# Minibinder design against an HD domain-containing protein

Target, HD domain-containing protein: MSIKITFADVKKSQEIKTYIKQADASLAVMGYTEHSFAHTTKCAEVAGQLLKDLGYEDRDIELAKIAAYMHDIGNVINRADHAQSGAVMAFRLLEKMGMPAEDIATIITAIGNHDEKTAFPVNAVAAALIIADKTDVRRSRVRRKRTIHTDIHDRVNYAVEKADLKLDTENKTITLCLTIDTKISAVMEYFEIFIERMLLCRKATDYFGFSFKLNINGNAIM

Starting binder: QSVFKVFQKKLEELAKDPDSKEDIIFLVRLLKFARKELGDEEDDEEFRRLFRRMDRTLDKIEDAAADGDDEAFFDAVRELVEVLRRLYEARR

Predicted structure:
């Protein structure tokens, strides 16, 4: 009889929290946006809710939440290849907690396939993680306001007042709805830095048989 | 200005893959939106000519996709890559 490790169990782990915090600290020194508990918790909620709304079983929903919570943990080692190192770290940590190999395999597959240059939606958990991670654009990810004048990534994130995913199961669309303050950043700057992310989102939504749509400031694109 | 370079590089890469049509169509639609947001305020004659050529080329890509004409589709994509490259260079 296997013990079913839950997202709640993973969130309680001080060991996992330590690595997430240290991974974010390393990225902060390098000038990247926030990748700590706000980001990882938001990704877990979005990925889990997406699978729930798509009719996946409770266990798949839990695995997606766990994968999303842990997906950036490899940054504690190095930004380079963090999807691979994060998958190996997740394997070791989850095995220590007693998670069965089948569930571990699902999680580490999703983590290992989430980074933009090597990502592919190889399963439902991976597809949900990709969508949740690549659509987390928001003002609160910017660490310091003063950098928005010199850093396009900070400027674009700071300009985003609201980012919501809307699922329409009848029309089979997943829409990213953005409210962007164009006095801070032009919409063109969003396209400039996020083209790879949007293409990856298209592939991930296609995994579910859904079309990816974009709505910016009330204007339907696509 | 650097938005043209980003699209130019990505479309050039995708044009090498015959299975990339849906990704290319997605990007073409983003470009059409971006083009509409820029409007027709440009006074420079070279930029106006390049923008008209871009608009025609974007239409060619969508028409070829609707017709199922892969040769015309990828020919038009390569033309778009050239237009974007020239737009980026002209703004520098």
């Amino acid at each position: 009889m296997s013990i079913k490790i839950t997202f709640a169990d993973v969130k309680k782990s001080q060991e996992i929290k330590t690595y997430i915090k240290q991974a974010d600290a390393s990225l902060a020194v390098m000038g990247y946006t926030e990748h700590s508990f706000a980001h990882t918790t938001k990704c877990a909620e979005v990925a889990g809710q997406l699978l729930k709304d798509l009719g996946y079983e409770d266990r798949d929903i839990e695995l997606a939440k766990i994968a999303a919570y842990m997906h950036d943990i490899g940054n504690v080692i190095n930004r380079a290849d963090h999807a691979q190192s994060g998958a190996v770290m997740a394997f070791r940590l989850l095995e220590k907690m007693g998670m069965p190999a089948e569930d571990i395999a699902t999680i580490i597959t999703a983590i290992g396939n989430h980074d933009e240059k090597t990502a592919f939606p190889v399963n439902a958990v991976a597809a949900a993680l990709i969508i949740a991670d690549k659509t987390d654009v928001r003002r609160s990810r910017v660490r310091r306001k003063r950098t928005i004048h010199t850093d396009i990534h900070d400027r674009v994130n700071y300009a985003v007042e609201k980012a919501d995913l809307k699922l329409d199961t009848e029309n089979k669309t997943i829409t990213l709805c953005l409210t962007i303050d164009t006095k801070i950043s032009a919409v063109m700057e969003y396209f400039e830095i996020f083209i790879e992310r949007m293409l990856l989102c298209r592939k991930a939504t296609d995994y579910f048989g859904f079309s990816f749509k974009l709505n910016i400031n009330g204007n339907a694109i696509m | 200005q650097s938005v043209f370079k980003v699209f130019q590089k990505k479309l050039e890469e995708l044009a090498k893959d015959p299975d990339s049509k849906e990704d290319i169509i997605f990007l073409v639609r983003l470009l059409k939106f971006a083009r509409k947001e820029l409007g027709d305020e440009e006074d420079d004659e070279e930029f106006r000519r390049l923008f008209r050529r871009m608009d025609r080329t974007l239409d060619k890509i969508e028409d070829a996709a609707a017709d199922g004409d892969d040769e015309a589709f990828f020919d038009a994509v390569r033309e778009l890559v050239e237009v974007l490259r020239r737009l980026y260079e002209a703004r520098r």

All structures and binding outcomes here were predicted by computation, and none came from an assay.

## Helix 1, the middle of helix 2 and the following loop

Step 1, V6Y, ranked far below the starting baseline for predicted binding. Val6, in the binder's first helix, had rested against target Ile195, whereas tyrosine left it and only grazed Glu192. The large, polar-tipped ring probably could not reproduce valine's compact hydrophobic fit.

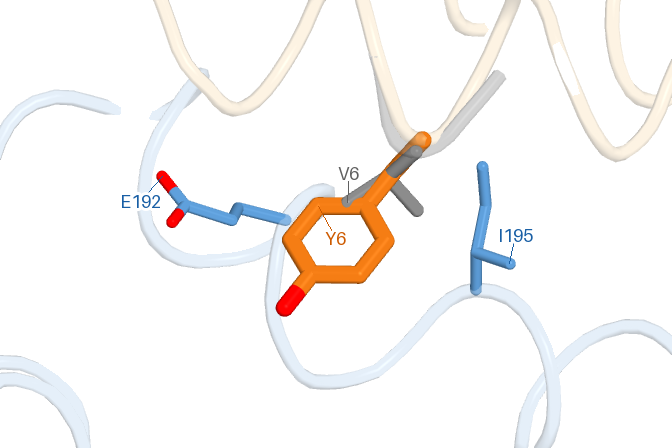
V6Y beside target Glu192 and Ile195, with the old side chain gray, the new one orange and target residues blue. In every panel, a dashed line is a polar contact in that particular model; the discussion ignores those that don't recur across predictions.

Step 2, V6F+K10R+F26L, was expected to bind far less avidly than the baseline. Phe6 kept target Ile195, but binder Phe7 lost both Phe191 and Ile195. Arg10 preserved the salt bridge to target Glu196 without lysine's contacts to Ile195 and Leu199, and Leu26 no longer reached Arg202 or Phe212. Thinner hydrophobic packing may have been responsible, though no mutation was isolated.

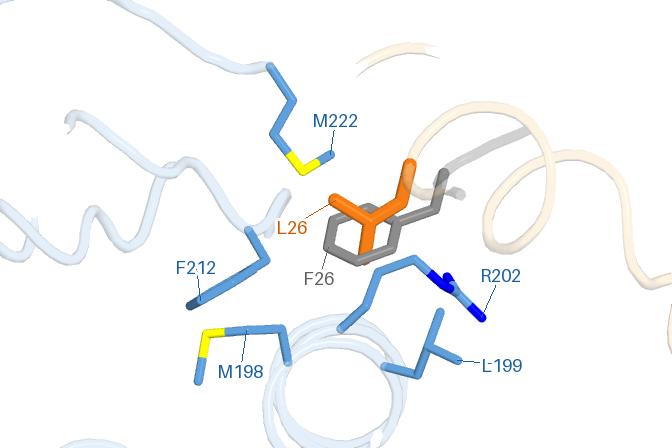
F26L with target Met198, Leu199, Arg202, Phe212 and Met222.

Step 3, E41L, left predicted binding essentially unchanged. Neither glutamate nor leucine at this binder loop position touched the target consistently, so the added hydrophobic surface apparently had no partner.

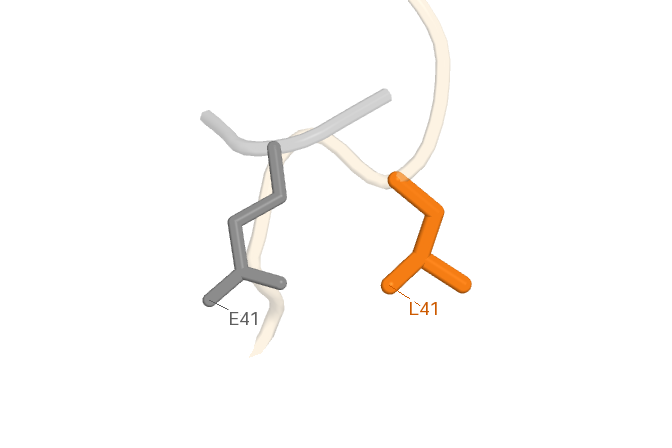
E41L, with no target residue near enough to be drawn.

## Along helix 2

With step 4, E22K+F26M+R29A, the binder was predicted to hold the target more tightly, and all three mutations entered the baseline. Glu22 had only brushed target Arg202, while Lys22 lay against it and formed a salt bridge with Asp206. Met26 kept phenylalanine's contacts with target Met198, Leu199, Arg202 and Met222 but gave up Phe212, and Ala29 retained little of arginine's contact with Met222. The new charge pair was a plausible source of the gain, but its share could not be separated.

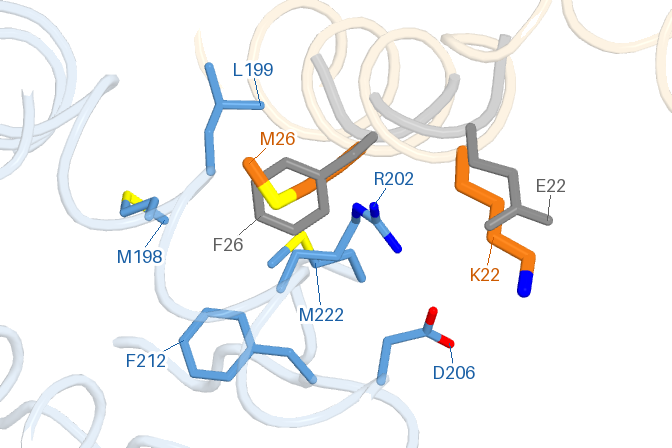
F26M and E22K with target Met198, Leu199, Arg202, Asp206, Phe212 and Met222.

Step 5, A34N, gave a worse predicted binder than the new baseline. Asparagine touched target Met188 and Phe191 just as alanine had, while binder Phe33 lost Val187. A polar amide was probably a poor match for this hydrophobic patch, which offered little to replace its hydrogen bonds with water.

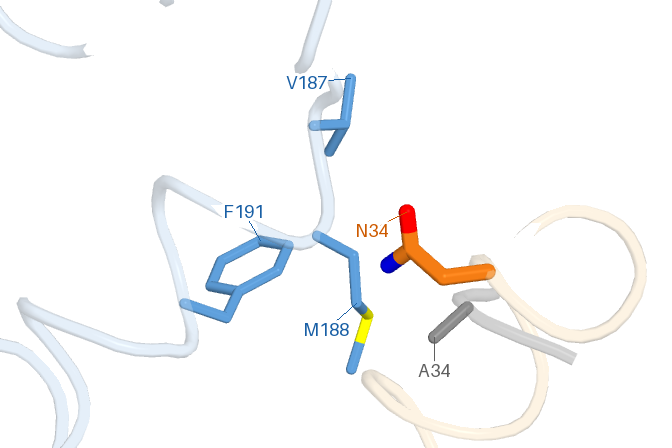
A34N with target Val187, Met188 and Phe191.

Step 6, V6A+L30P+F33V, ranked below the baseline for computed binding. Ala6 exchanged target Ile195 for Glu192, Pro30 exchanged Met198 for Met222, and Val33 touched Met188 but lost Val187 and Phe191. All three side chains shrank, and proline tends to disrupt a helix, so reduced packing and backbone strain were both possible causes.

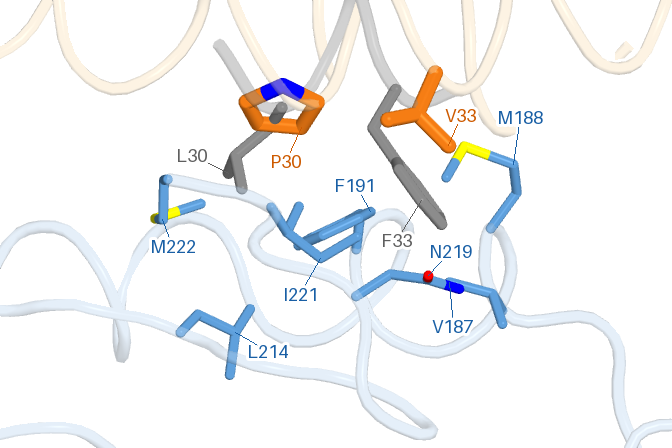
L30P and F33V with target Val187, Met188, Phe191, Ile221, Met222 and nearby residues.

Step 7, K22R+M26F+F33L, was expected to bind less avidly than the baseline. Arg22 still paired with target Asp206, but sat near the positive Arg202 without nestling against it. Phe26 regained target Phe212 and lost Met222, while Leu33 fell short of Val187. Binder Lys10 and Leu27 also left Ile195, so the cost may have been spread across the interface.

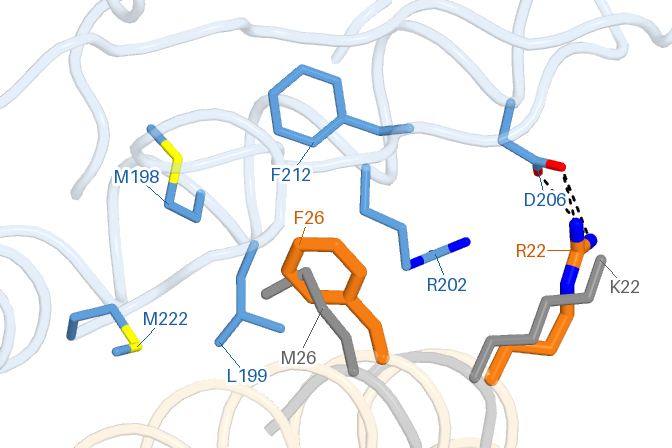
M26F and K22R with target Met198, Leu199, Arg202, Asp206, Phe212 and Met222.

## The Met188 patch and the region around Arg202

Step 8, V3L, left modelled binding about where it was. Val3, near the start of binder helix 1, had touched target Met188 and Glu192. The longer leucine also reached Phe191, but this was not enough to displace the baseline.

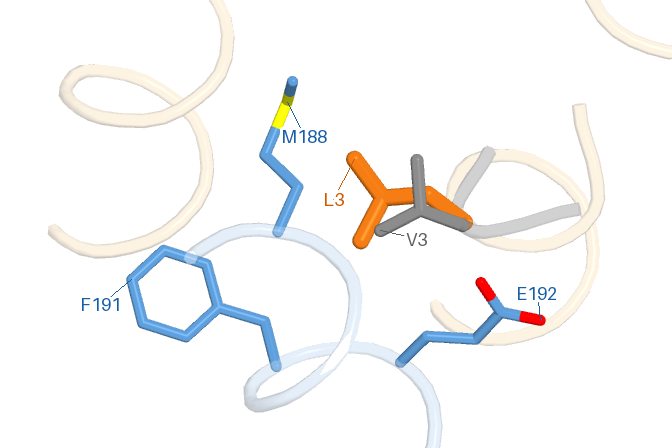
V3L with target Met188, Phe191 and Glu192.

With step 9, L38M, the binder was predicted to hold the target much as before. Both side chains met target Met188 from the end of binder helix 2, suggesting that either hydrophobic residue could serve. Leucine stayed.

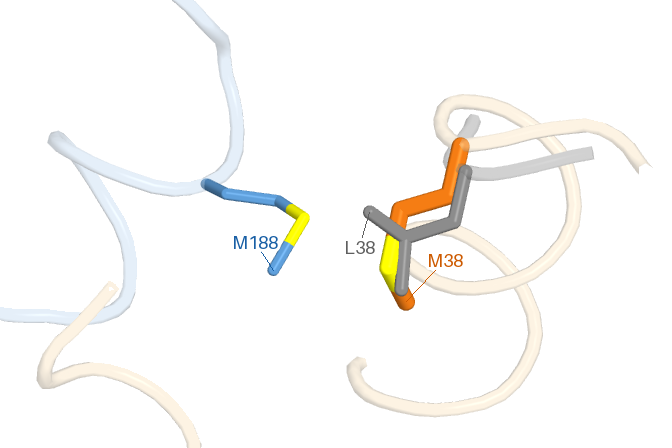
L38M with target Met188.

Step 10, Q1L+K22Q+D23Q, made a far worse binder than the baseline in the predictions. The neutral glutamines removed the salt bridges from binder Lys22 to target Asp206 and from binder Asp23 to target Arg202 and Lys203. Leu1 gained target Met188, and binder Ser2 hydrogen-bonded to Glu192. These additions probably could not offset the lost charge pairs, although the mutations were only tried together.

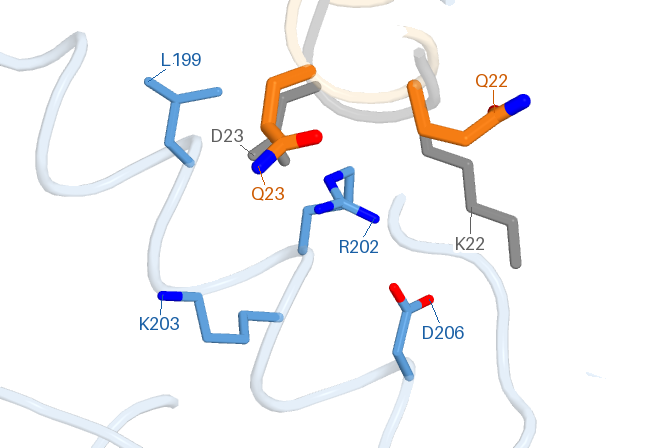
D23Q and K22Q with target Leu199, Arg202, Lys203 and Asp206.

Step 11, M26W, ranked about level with the baseline for predicted binding and was not kept. Tryptophan held all of methionine's partners and added target Phe212, so there was evidently room for a large ring. However, binder Val3, Phe7 and Lys22 lost contact with Glu192, Phe191 and Arg202 respectively, which may have cancelled any benefit.

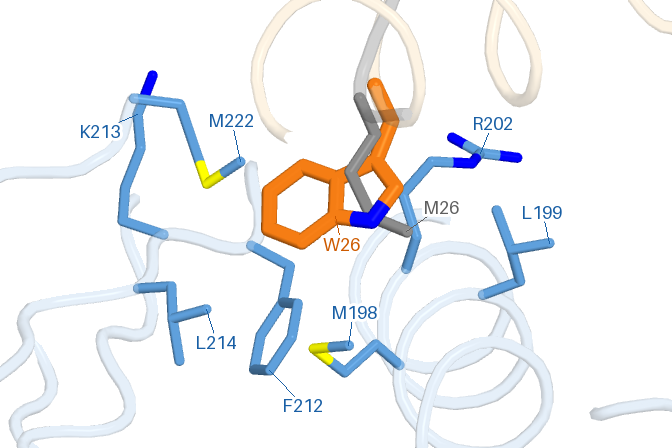
M26W with target Met198, Leu199, Arg202, Phe212, Met222 and nearby residues.

## Around target Phe191

Step 12, V3F, was predicted to bind more avidly than the baseline and was carried forward. Phenylalanine kept valine's contacts with target Met188 and Glu192 and added Phe191. Leucine had reached the same residues without a gain, so the partners alone did not explain the result. A broad aromatic ring may have covered the patch more fully.

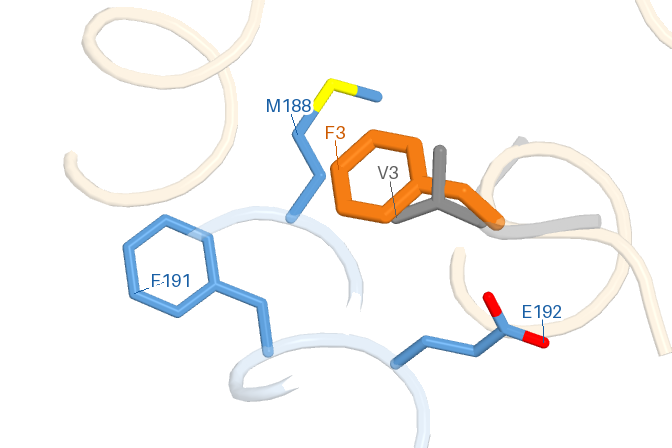
V3F with target Met188, Phe191 and Glu192.

Step 13, F3Y+K22R+A34K, gave far poorer computed binding than the updated baseline. Tyr3 lost target Phe191, Arg22 kept its bridge to Asp206 but stopped resting on Arg202, and Lys34 brought a charge against Met188. Binder Val6, Phe33 and Leu38 also lost hydrophobic contacts. Polar groups crowding a nonpolar patch were a plausible cause, though no single mutation could be blamed.

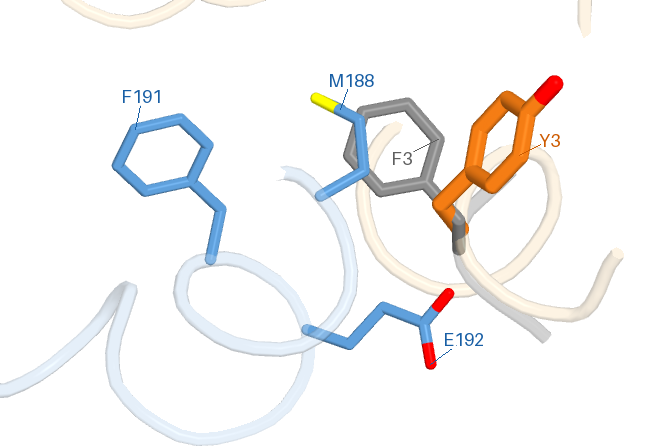
F3Y with target Met188, Phe191 and Glu192.

With step 14, A34V, the binder was expected to bind about as before, so alanine stayed. Ala34 touched only target Met188 in this baseline. Valine added Phe191 while binder Leu38 lost Met188, which looked like an even trade.

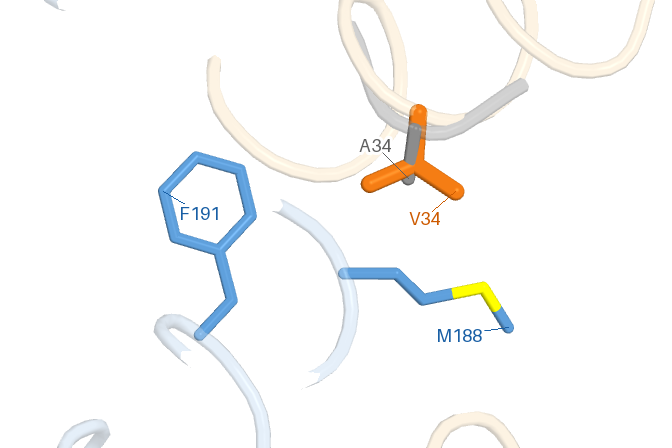
A34V with target Met188 and Phe191.

Step 15, F4P+A34V+F47W, produced a worse predicted binder than the baseline. Val34 again met target Met188 and Phe191, and binder positions 4 and 47 had no lasting target contact before or after. Binder Phe3 gained a backbone hydrogen bond to Glu192 but lost Phe191. Since A34V alone had been neutral, the other mutations probably contributed indirectly, with proline perhaps distorting helix 1 or tryptophan shifting helix 3.

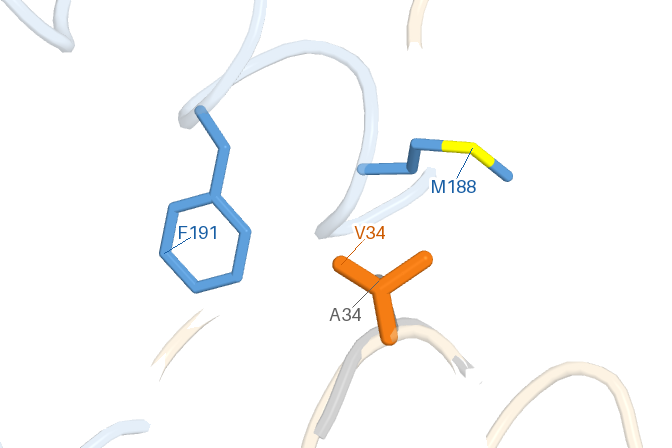
A34V with target Met188 and Phe191, in the variant also carrying F4P and F47W.

Step 16, F3L+V6R+L30V, ranked below the baseline for modelled binding. Leu3 lost target Met188, and the shorter Val30 kept Phe191 but lost Met198. Arg6 left target Ile195 and hydrogen-bonded to the backbone of Glu192. That bond apparently did not make up for the reduced hydrophobic coverage, though the individual effects remained unresolved.

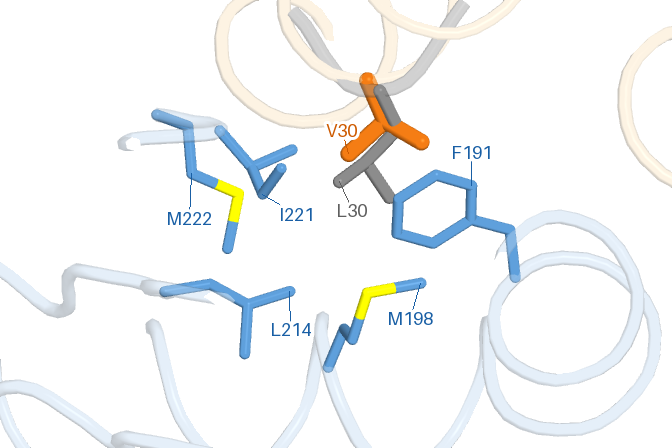
L30V with target Phe191, Met198, Leu214, Ile221 and Met222.

## What the target wants from a binder

The best design came from step 12 and carried V3F+E22K+F26M+R29A. It was predicted to bind better than the starting binder, with a confidently modelled interface.

Final binder: QSFFKVFQKKLEELAKDPDSKKDIIMLVALLKFARKELGDEEDDEEFRRLFRRMDRTLDKIEDAAADGDDEAFFDAVRELVEVLRRLYEARR

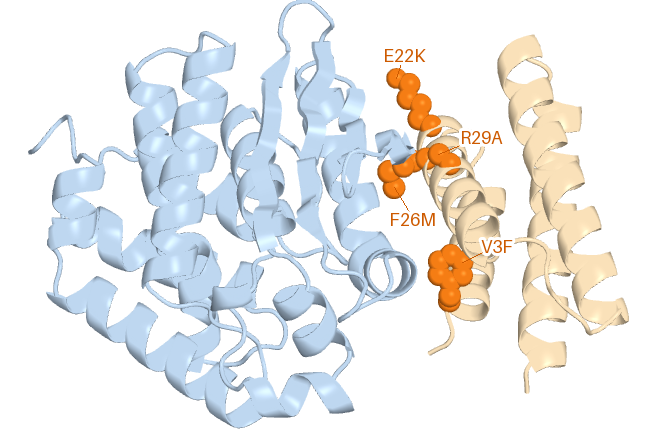
The final complex, with the target pale blue, the binder pale orange and the side chains that differ from the start as orange spheres.

The predictions favored hydrophobic coverage of target Met188, Phe191, Ile195, Met198 and Leu199, supplied by binder Phe3, Val6, Phe7, Met26, Leu27, Leu30, Phe33, Ala34 and Leu38. Position 3 did best with phenylalanine, and position 6 with compact valine. Position 26 accepted methionine or tryptophan, position 34 alanine or valine, and position 38 leucine or methionine.

They also favored complementary charges beside that surface: binder Lys10 with target Glu196, Lys22 with Asp206, and Asp23 with Arg202 and Lys203. This evidence came from combined mutations, so the value of each pair remained uncertain.

The clearest things to avoid were tyrosine at position 6 and asparagine at position 34, each of which lowered predicted binding alone. Combinations that neutralized positions 22 and 23, shrank positions 30 or 33, or put proline in a helix were also disfavored.